The target is the putative mRNA interferase YoeB from Pseudomonadota.

Target sequence: MNLLWTQDAWEEYLYWQKTDKRVVKKINALIKDAARSPFKGLGKPEPLKENLSGWWSRHITGEHRLVYRVQGEDGDRVLTVAQCRYHY

Starting minibinder: LKKLVKRLKRIVKSFKKAVKMKDPKAKKKAMKSVKKQRKKLQEDVHNARKRATDPELKKALDDLKDAILILKLAEEQAQQEFEREQAAQ

In silico complex, binder last:
Amino acid sequence: MNLLWTQDAWEEYLYWQKTDKRVVKKINALIKDAARSPFKGLGKPEPLKENLSGWWSRHITGEHRLVYRVQGEDGDRVLTVAQCRYHY
Amino acid sequence: LKKLVKRLKRIVKSFKKAVKMKDPKAKKKAMKSVKKQRKKLQEDVHNARKRATDPELKKALDDLKDAILILKLAEEQAQQEFEREQAAQ
């Protein structure tokens, strides 16, 4: 599965790299788990509703969420991270 | 809360204007300004939500967070389209 970052998500990831590496470790674990099992597993994955249908969130901390989407077909799936800072 | 909603409405108007610009240099500058303003608003809304105690205010701020995420994704799409247009030249 390929991994894609929006520009904002990448900037937020770099923010965590500079400010709190424990959060980086959690983000890395969530991405690895979402790549294996997009809709089940770590961080209480929940689908987003309405205008954000198709996107999912997982808990990073009480204040912050990983927002991601998996698109594509067998063998060519892409996981896109849209946000990894702020509460969704 | 009214001030935060007004800021979002202004940013959305600026975004719609920016995506319609034909001059690539002006468009790039306008899109950069939209992103800067939206990032500040997102931070301010996040901080306001942390301080809120009233359930109705909490819900209104959560709705505002949803709207900001929608704008954030629209900015990403517009930026990718702009970059494809520039690469084709």

All structures and binding effects here are predicted by computer, not measured.

## Glu76

The first mutant changes the binder's glutamate 76 to leucine. The glutamate rests against target Thr6 and hydrogen-bonds to the backbone of Gln7. Predicted affinity falls far below that of the parent, the best design so far. No reliable bound structure emerges, possibly because leucine cannot make that hydrogen bond.

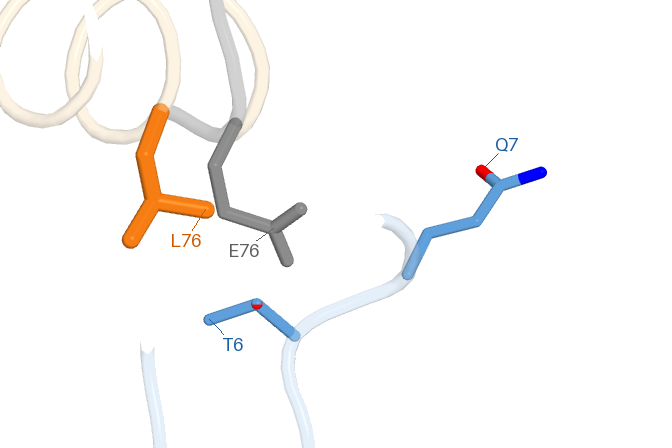
Glutamate 76 to leucine, with the old side chain gray, the new one orange, and target Thr6 and Gln7 blue. These views use one predicted model apiece and draw its polar contacts as dashes; only those that persist from model to model count as bonds in the text.

## Ile70

Binder isoleucine 70, which touches target Asn51 and Leu52, becomes valine. Set against the parent, its predicted binding is indistinguishable. Valine reaches both residues, so the extra methyl group seems dispensable, as does binder Asp66's contact with target Tyr88, which disappears. The parent stays.

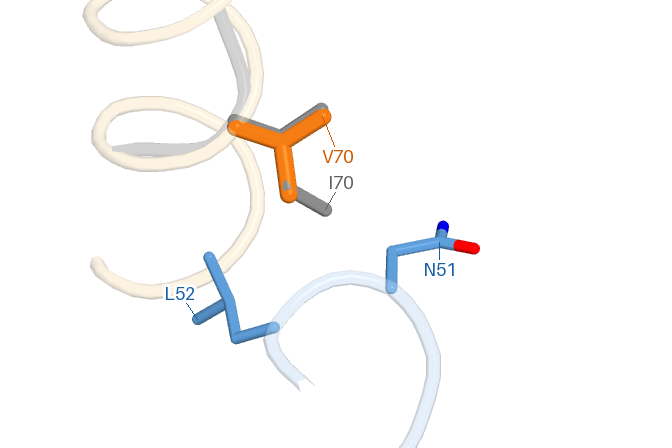
Isoleucine 70 to valine, beside target Asn51 and Leu52.

## Leu69

This mutant takes binder leucine 69, nestled against target Leu52 and Tyr88, to phenylalanine. Predicted binding is greatly diminished. The binder can no longer be placed with confidence; the rigid ring may be too bulky for this spot.

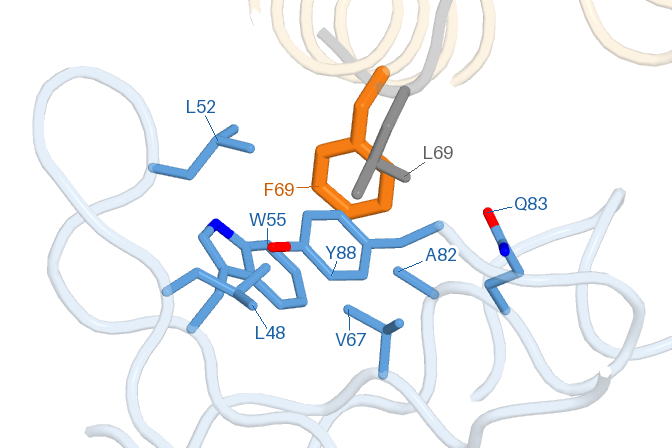
Leucine 69 to phenylalanine, among target residues including Leu52, Trp55 and Tyr88.

## Lys35

Changing binder lysine 35 to histidine replaces a salt-bridge partner of target Glu11. Applied to the parent, it is predicted to be neutral. Histidine hydrogen-bonds to target Asp8 instead, perhaps offsetting the lost bridge. The replacement is not kept.

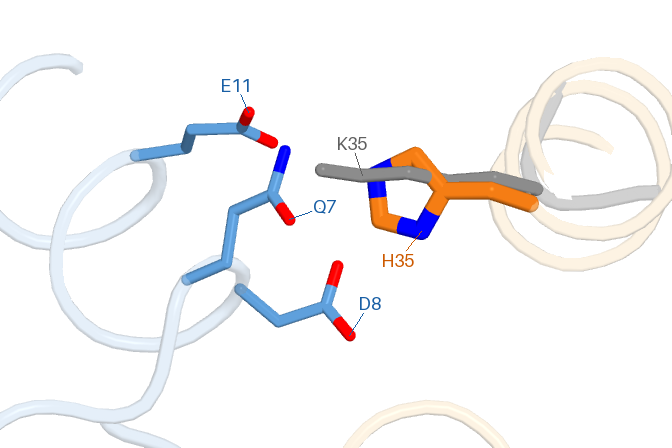
Lysine 35 to histidine, near target Gln7, Asp8 and Glu11.

## Lys39

Binder lysine 39, also salt-bridged to target Glu11, becomes tyrosine. Computed affinity worsens. Tyrosine lies against target Asp8 and Tyr86 and hydrogen-bonds to Glu12 and the Asp8 backbone. On this acidic helix, a positive charge appears to be worth more than the added contacts.

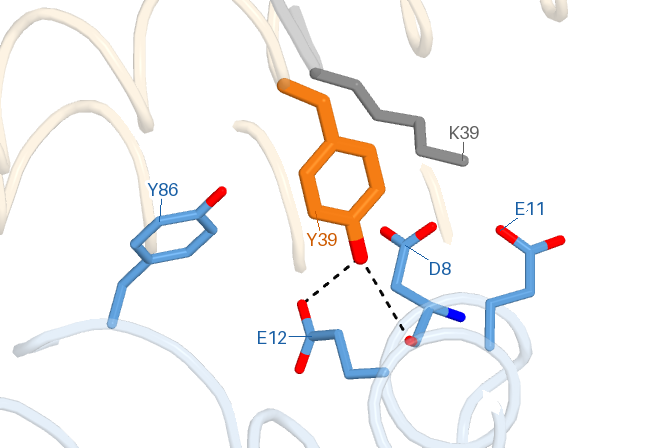
Lysine 39 to tyrosine, with target Asp8, Glu11, Glu12 and Tyr86.

## Lys35 and Asp66

Two binder replacements come together: lysine 35 to isoleucine and aspartate 66 to leucine. The lysine pairs with target Glu11, while the aspartate touches and hydrogen-bonds to target Tyr88. Modelled binding is inferior to the parent's.

Ile35 only grazes target Asp8, and Leu66 settles against target Leu52. Earlier mutants lose the same polar contacts harmlessly, so the cost may lie in putting greasy groups in polar surroundings, though neither replacement can be singled out.

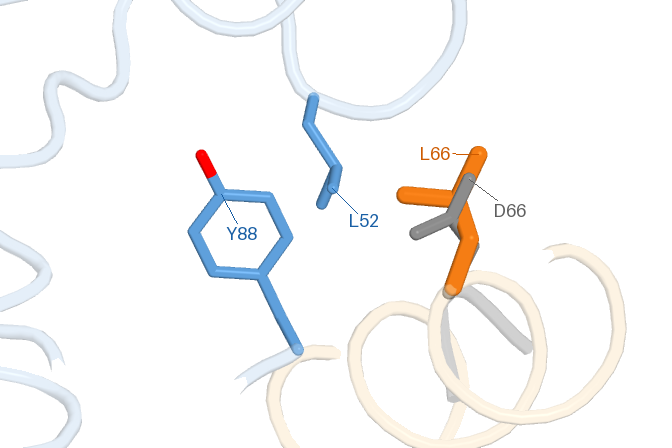
Aspartate 66 to leucine, with target Leu52 and Tyr88.

## Lys65

Binder lysine 65, which leans on target His87 and hydrogen-bonds to its backbone, becomes arginine. Predicted binding is enhanced, and this mutant becomes the parent. Arginine hydrogen-bonds to His87 and lies against both it and target Tyr88. Its broad, flat guanidinium group probably suits these aromatic residues better than lysine's small tip.

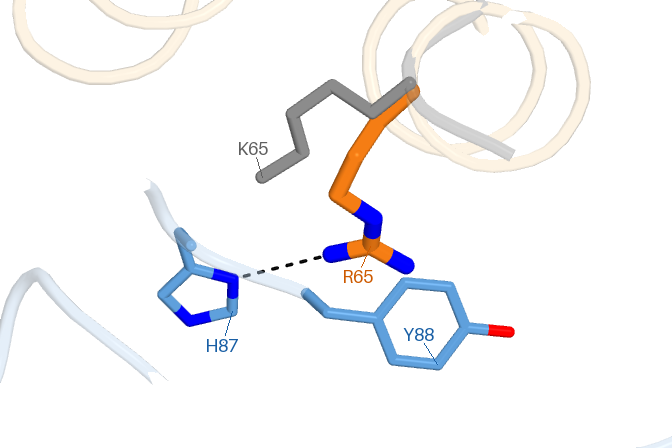
Lysine 65 to arginine, beside target His87 and Tyr88.

## Arg38

Next is binder arginine 38 to lysine, at a salt bridge with target Asp8. The replacement is neutral for computed binding. Lysine preserves the bridge, suggesting that either positive side chain serves, and binder Lys35 gains contacts with target Gln7 and Asp8. The parent keeps arginine.

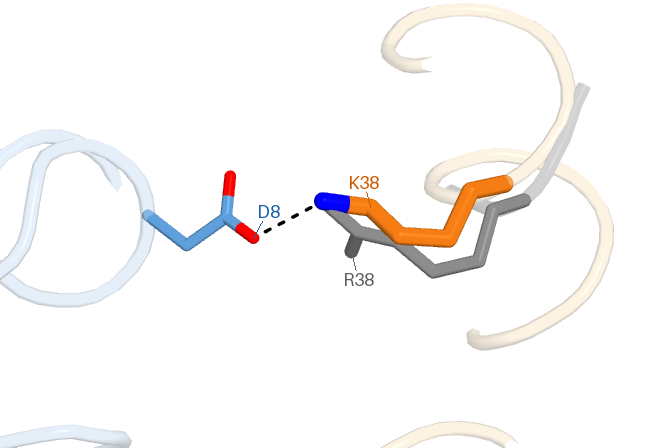
Arginine 38 to lysine, with target Asp8.

## Lys72

Binder lysine 72 becomes leucine. The lysine runs along target Asp8, forms a salt bridge with Glu12 and hydrogen-bonds to Gln83. Predicted affinity drops. Leucine retains only the Asp8 contact, so it apparently mimics lysine's hydrocarbon stem but cannot replace the charged tip.

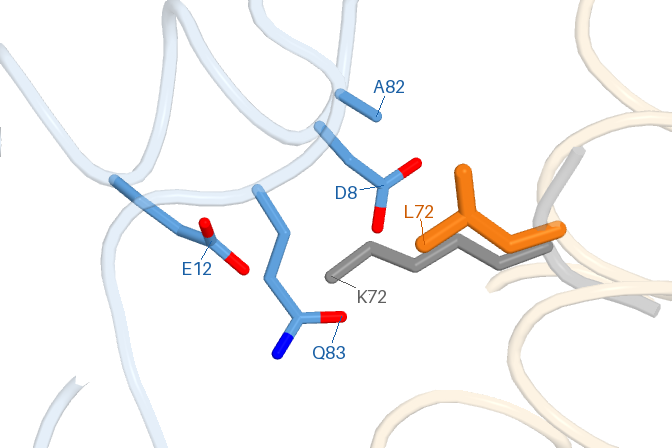
Lysine 72 to leucine, with target Asp8, Glu12, Ala82 and Gln83.

## Gln42

Binder glutamine 42, which hydrogen-bonds to target Gln83 and sits against Tyr86, becomes methionine. Compared with the parent, its modelled binding is far inferior. Methionine is similar in size and still touches Tyr86, which points to the missing hydrogen bond as the cause.

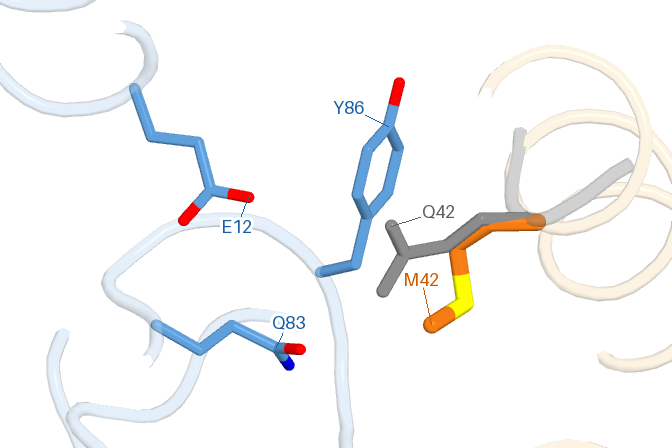
Glutamine 42 to methionine, with target Glu12, Gln83 and Tyr86.

## Gln42 again

This mutant changes the same binder residue, the partner of target Gln83 and Tyr86, to lysine. Predicted binding is sharply diminished. There is no trustworthy bound structure to inspect, but a charged amine may be a poor substitute for a neutral amide that both donates and accepts hydrogen bonds.

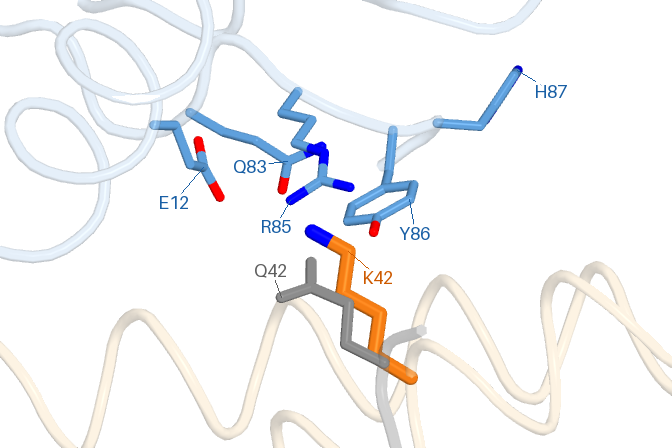
Glutamine 42 to lysine, near target residues including Gln83, Arg85 and Tyr86.

## Arg38 again

Binder arginine 38, salt-bridged to target Asp8, now becomes tyrosine. The replacement is predicted to disfavor binding. Tyrosine touches and hydrogen-bonds to Asp8, while binder Glu83 loses its bond to target Gln7. Since lysine is tolerated here, the lost charge is the likely problem.

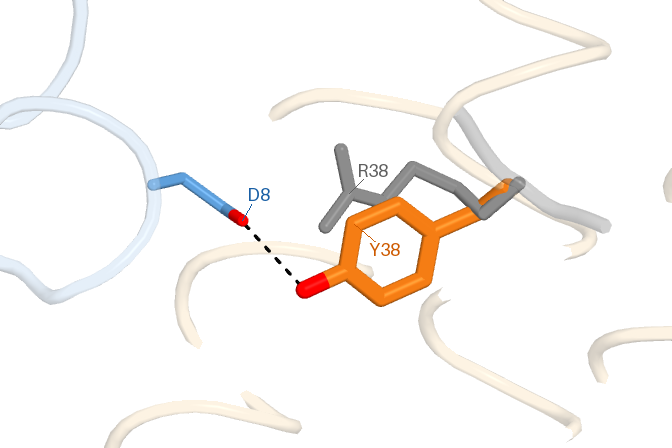
Arginine 38 to tyrosine, with target Asp8.

## Lys39 and Lys72

Binder lysine 39 to valine is combined with lysine 72 to leucine. The first lysine pairs with target Glu11, and the second meets target Asp8, Glu12 and Gln83. Computed affinity worsens. Val39 merely brushes Asp8, Leu72 rests on it, and the salt bridges and Gln83 bond are gone. Leu72 is unfavorable alone, so valine's share is unclear.

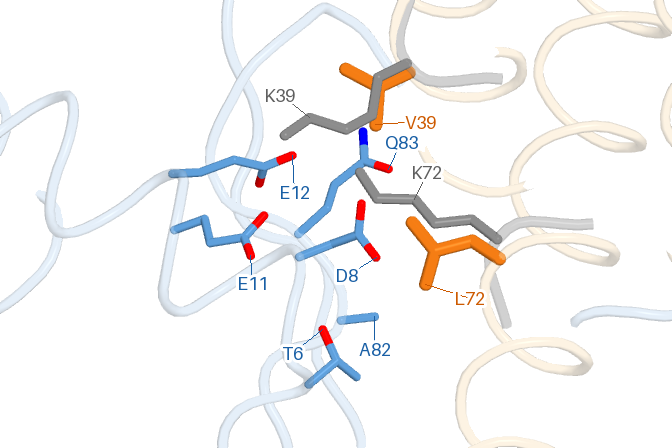
Lysine 39 to valine and lysine 72 to leucine, near target Asp8, Glu11, Glu12 and Gln83.

## Leu73

Binder leucine 73, which lies against target Trp55, becomes valine. Its predicted binding is weaker than the parent's. Valine still touches Trp55, and among shifts elsewhere binder His46 leaves target Glu63. The contacts offer no clear explanation, though the shorter side chain may cover the ring less well.

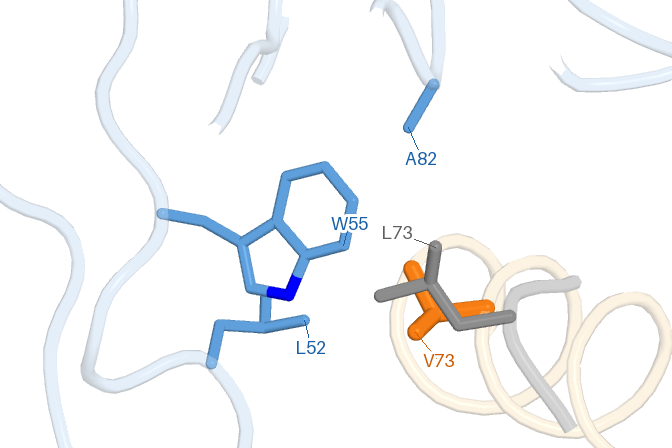
Leucine 73 to valine, with target Leu52, Trp55 and Ala82.

## Arg10 and Gln79

This mutant pairs binder arginine 10 to lysine with glutamine 79 to arginine. Arg10 has no lasting contact with the target, and Gln79 only skims target Gln7. Predicted binding is enhanced, and both replacements pass into the new parent.

Lys10 stays out of the interface, while Arg79 rests against Gln7, which gains a hydrogen bond from binder Lys35 and loses one with binder Glu83. Arginine's longer reach is a plausible reason, but neither replacement is tested alone.

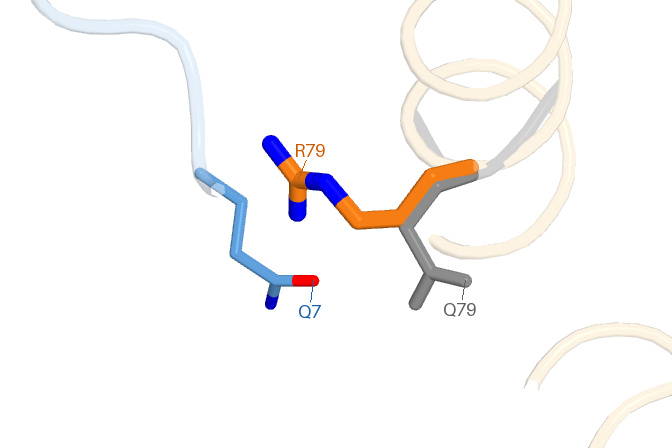
Glutamine 79 to arginine, beside target Gln7.

## Lys32 and Gln42

Binder lysine 32 to alanine accompanies glutamine 42 to lysine. Lys32 makes no consistent target contact, whereas Gln42 engages target Gln83 and Tyr86. The pair strongly disfavors modelled binding. Lys42 bonds to the backbone of target His87 instead, and binder Lys50 loses its salt bridge to target Glu63. Given its earlier result alone, Lys42 is the probable cause.

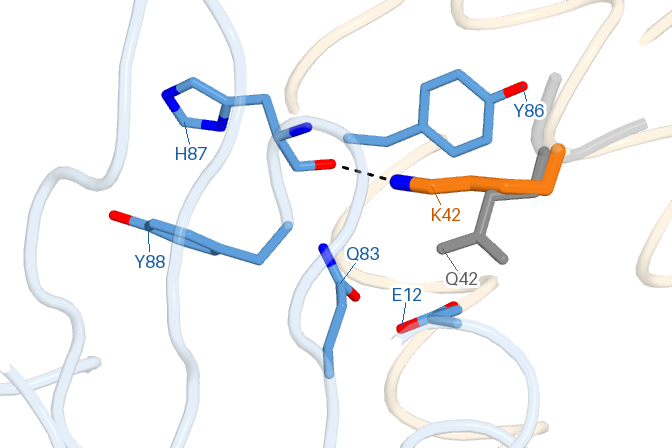
Glutamine 42 to lysine, near target residues including Gln83, Tyr86 and His87.

## Lys35 and Glu76

Binder lysine 35 to histidine is joined by glutamate 76 to aspartate. The lysine bonds to target Gln7 and Glu11; the glutamate touches target Thr6 and bonds to the Gln7 backbone. Predicted affinity declines.

His35 hydrogen-bonds to Glu11, and Asp76 still touches Thr6 but loses the backbone bond. Since His35 is neutral in an earlier parent, the likelier explanation is that aspartate is too short.

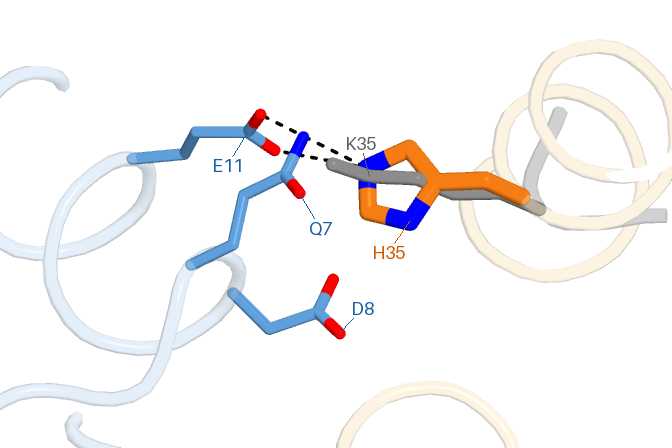
Lysine 35 to histidine, with target Gln7, Asp8 and Glu11.

## The final design

The best design carries lysine 65 to arginine, arginine 10 to lysine and glutamine 79 to arginine. Its predicted binding is far better than the starting design's, and its interface is modelled with confidence.

Final sequence: LKKLVKRLKKIVKSFKKAVKMKDPKAKKKAMKSVKKQRKKLQEDVHNARKRATDPELKKALDDLRDAILILKLAEEQARQEFEREQAAQ

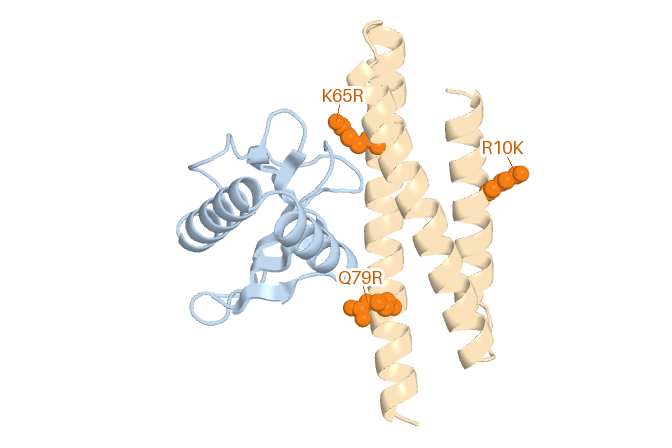
The final complex, with the target pale blue, the binder pale orange and side chains that differ from the start as orange spheres.

## What YoeB wants from a binder

The predictions favor precise polar contacts: glutamine at binder position 42 for target Gln83, and glutamate at 76 to reach the target's Gln7 backbone. They also favor leucines at 69 and 73, against target Leu52, Tyr88 and Trp55, while position 70 accepts isoleucine or valine.

Facing the target's acidic Asp8, Glu11 and Glu12, binder positions 38, 39 and 72 do best with positive charges; 35 also tolerates histidine. Arginine is preferred at 65, against target His87 and Tyr88, and possibly at 79, beside target Gln7. Binder His46 and Lys50 contact target Glu63, but their importance is untested.

The predictions argue against trading the charges at 38, 39 and 72 for aromatic or greasy groups, putting a bulky ring at 69, shortening 73 or 76, and giving up the amide at 42 or the carboxylate at 76.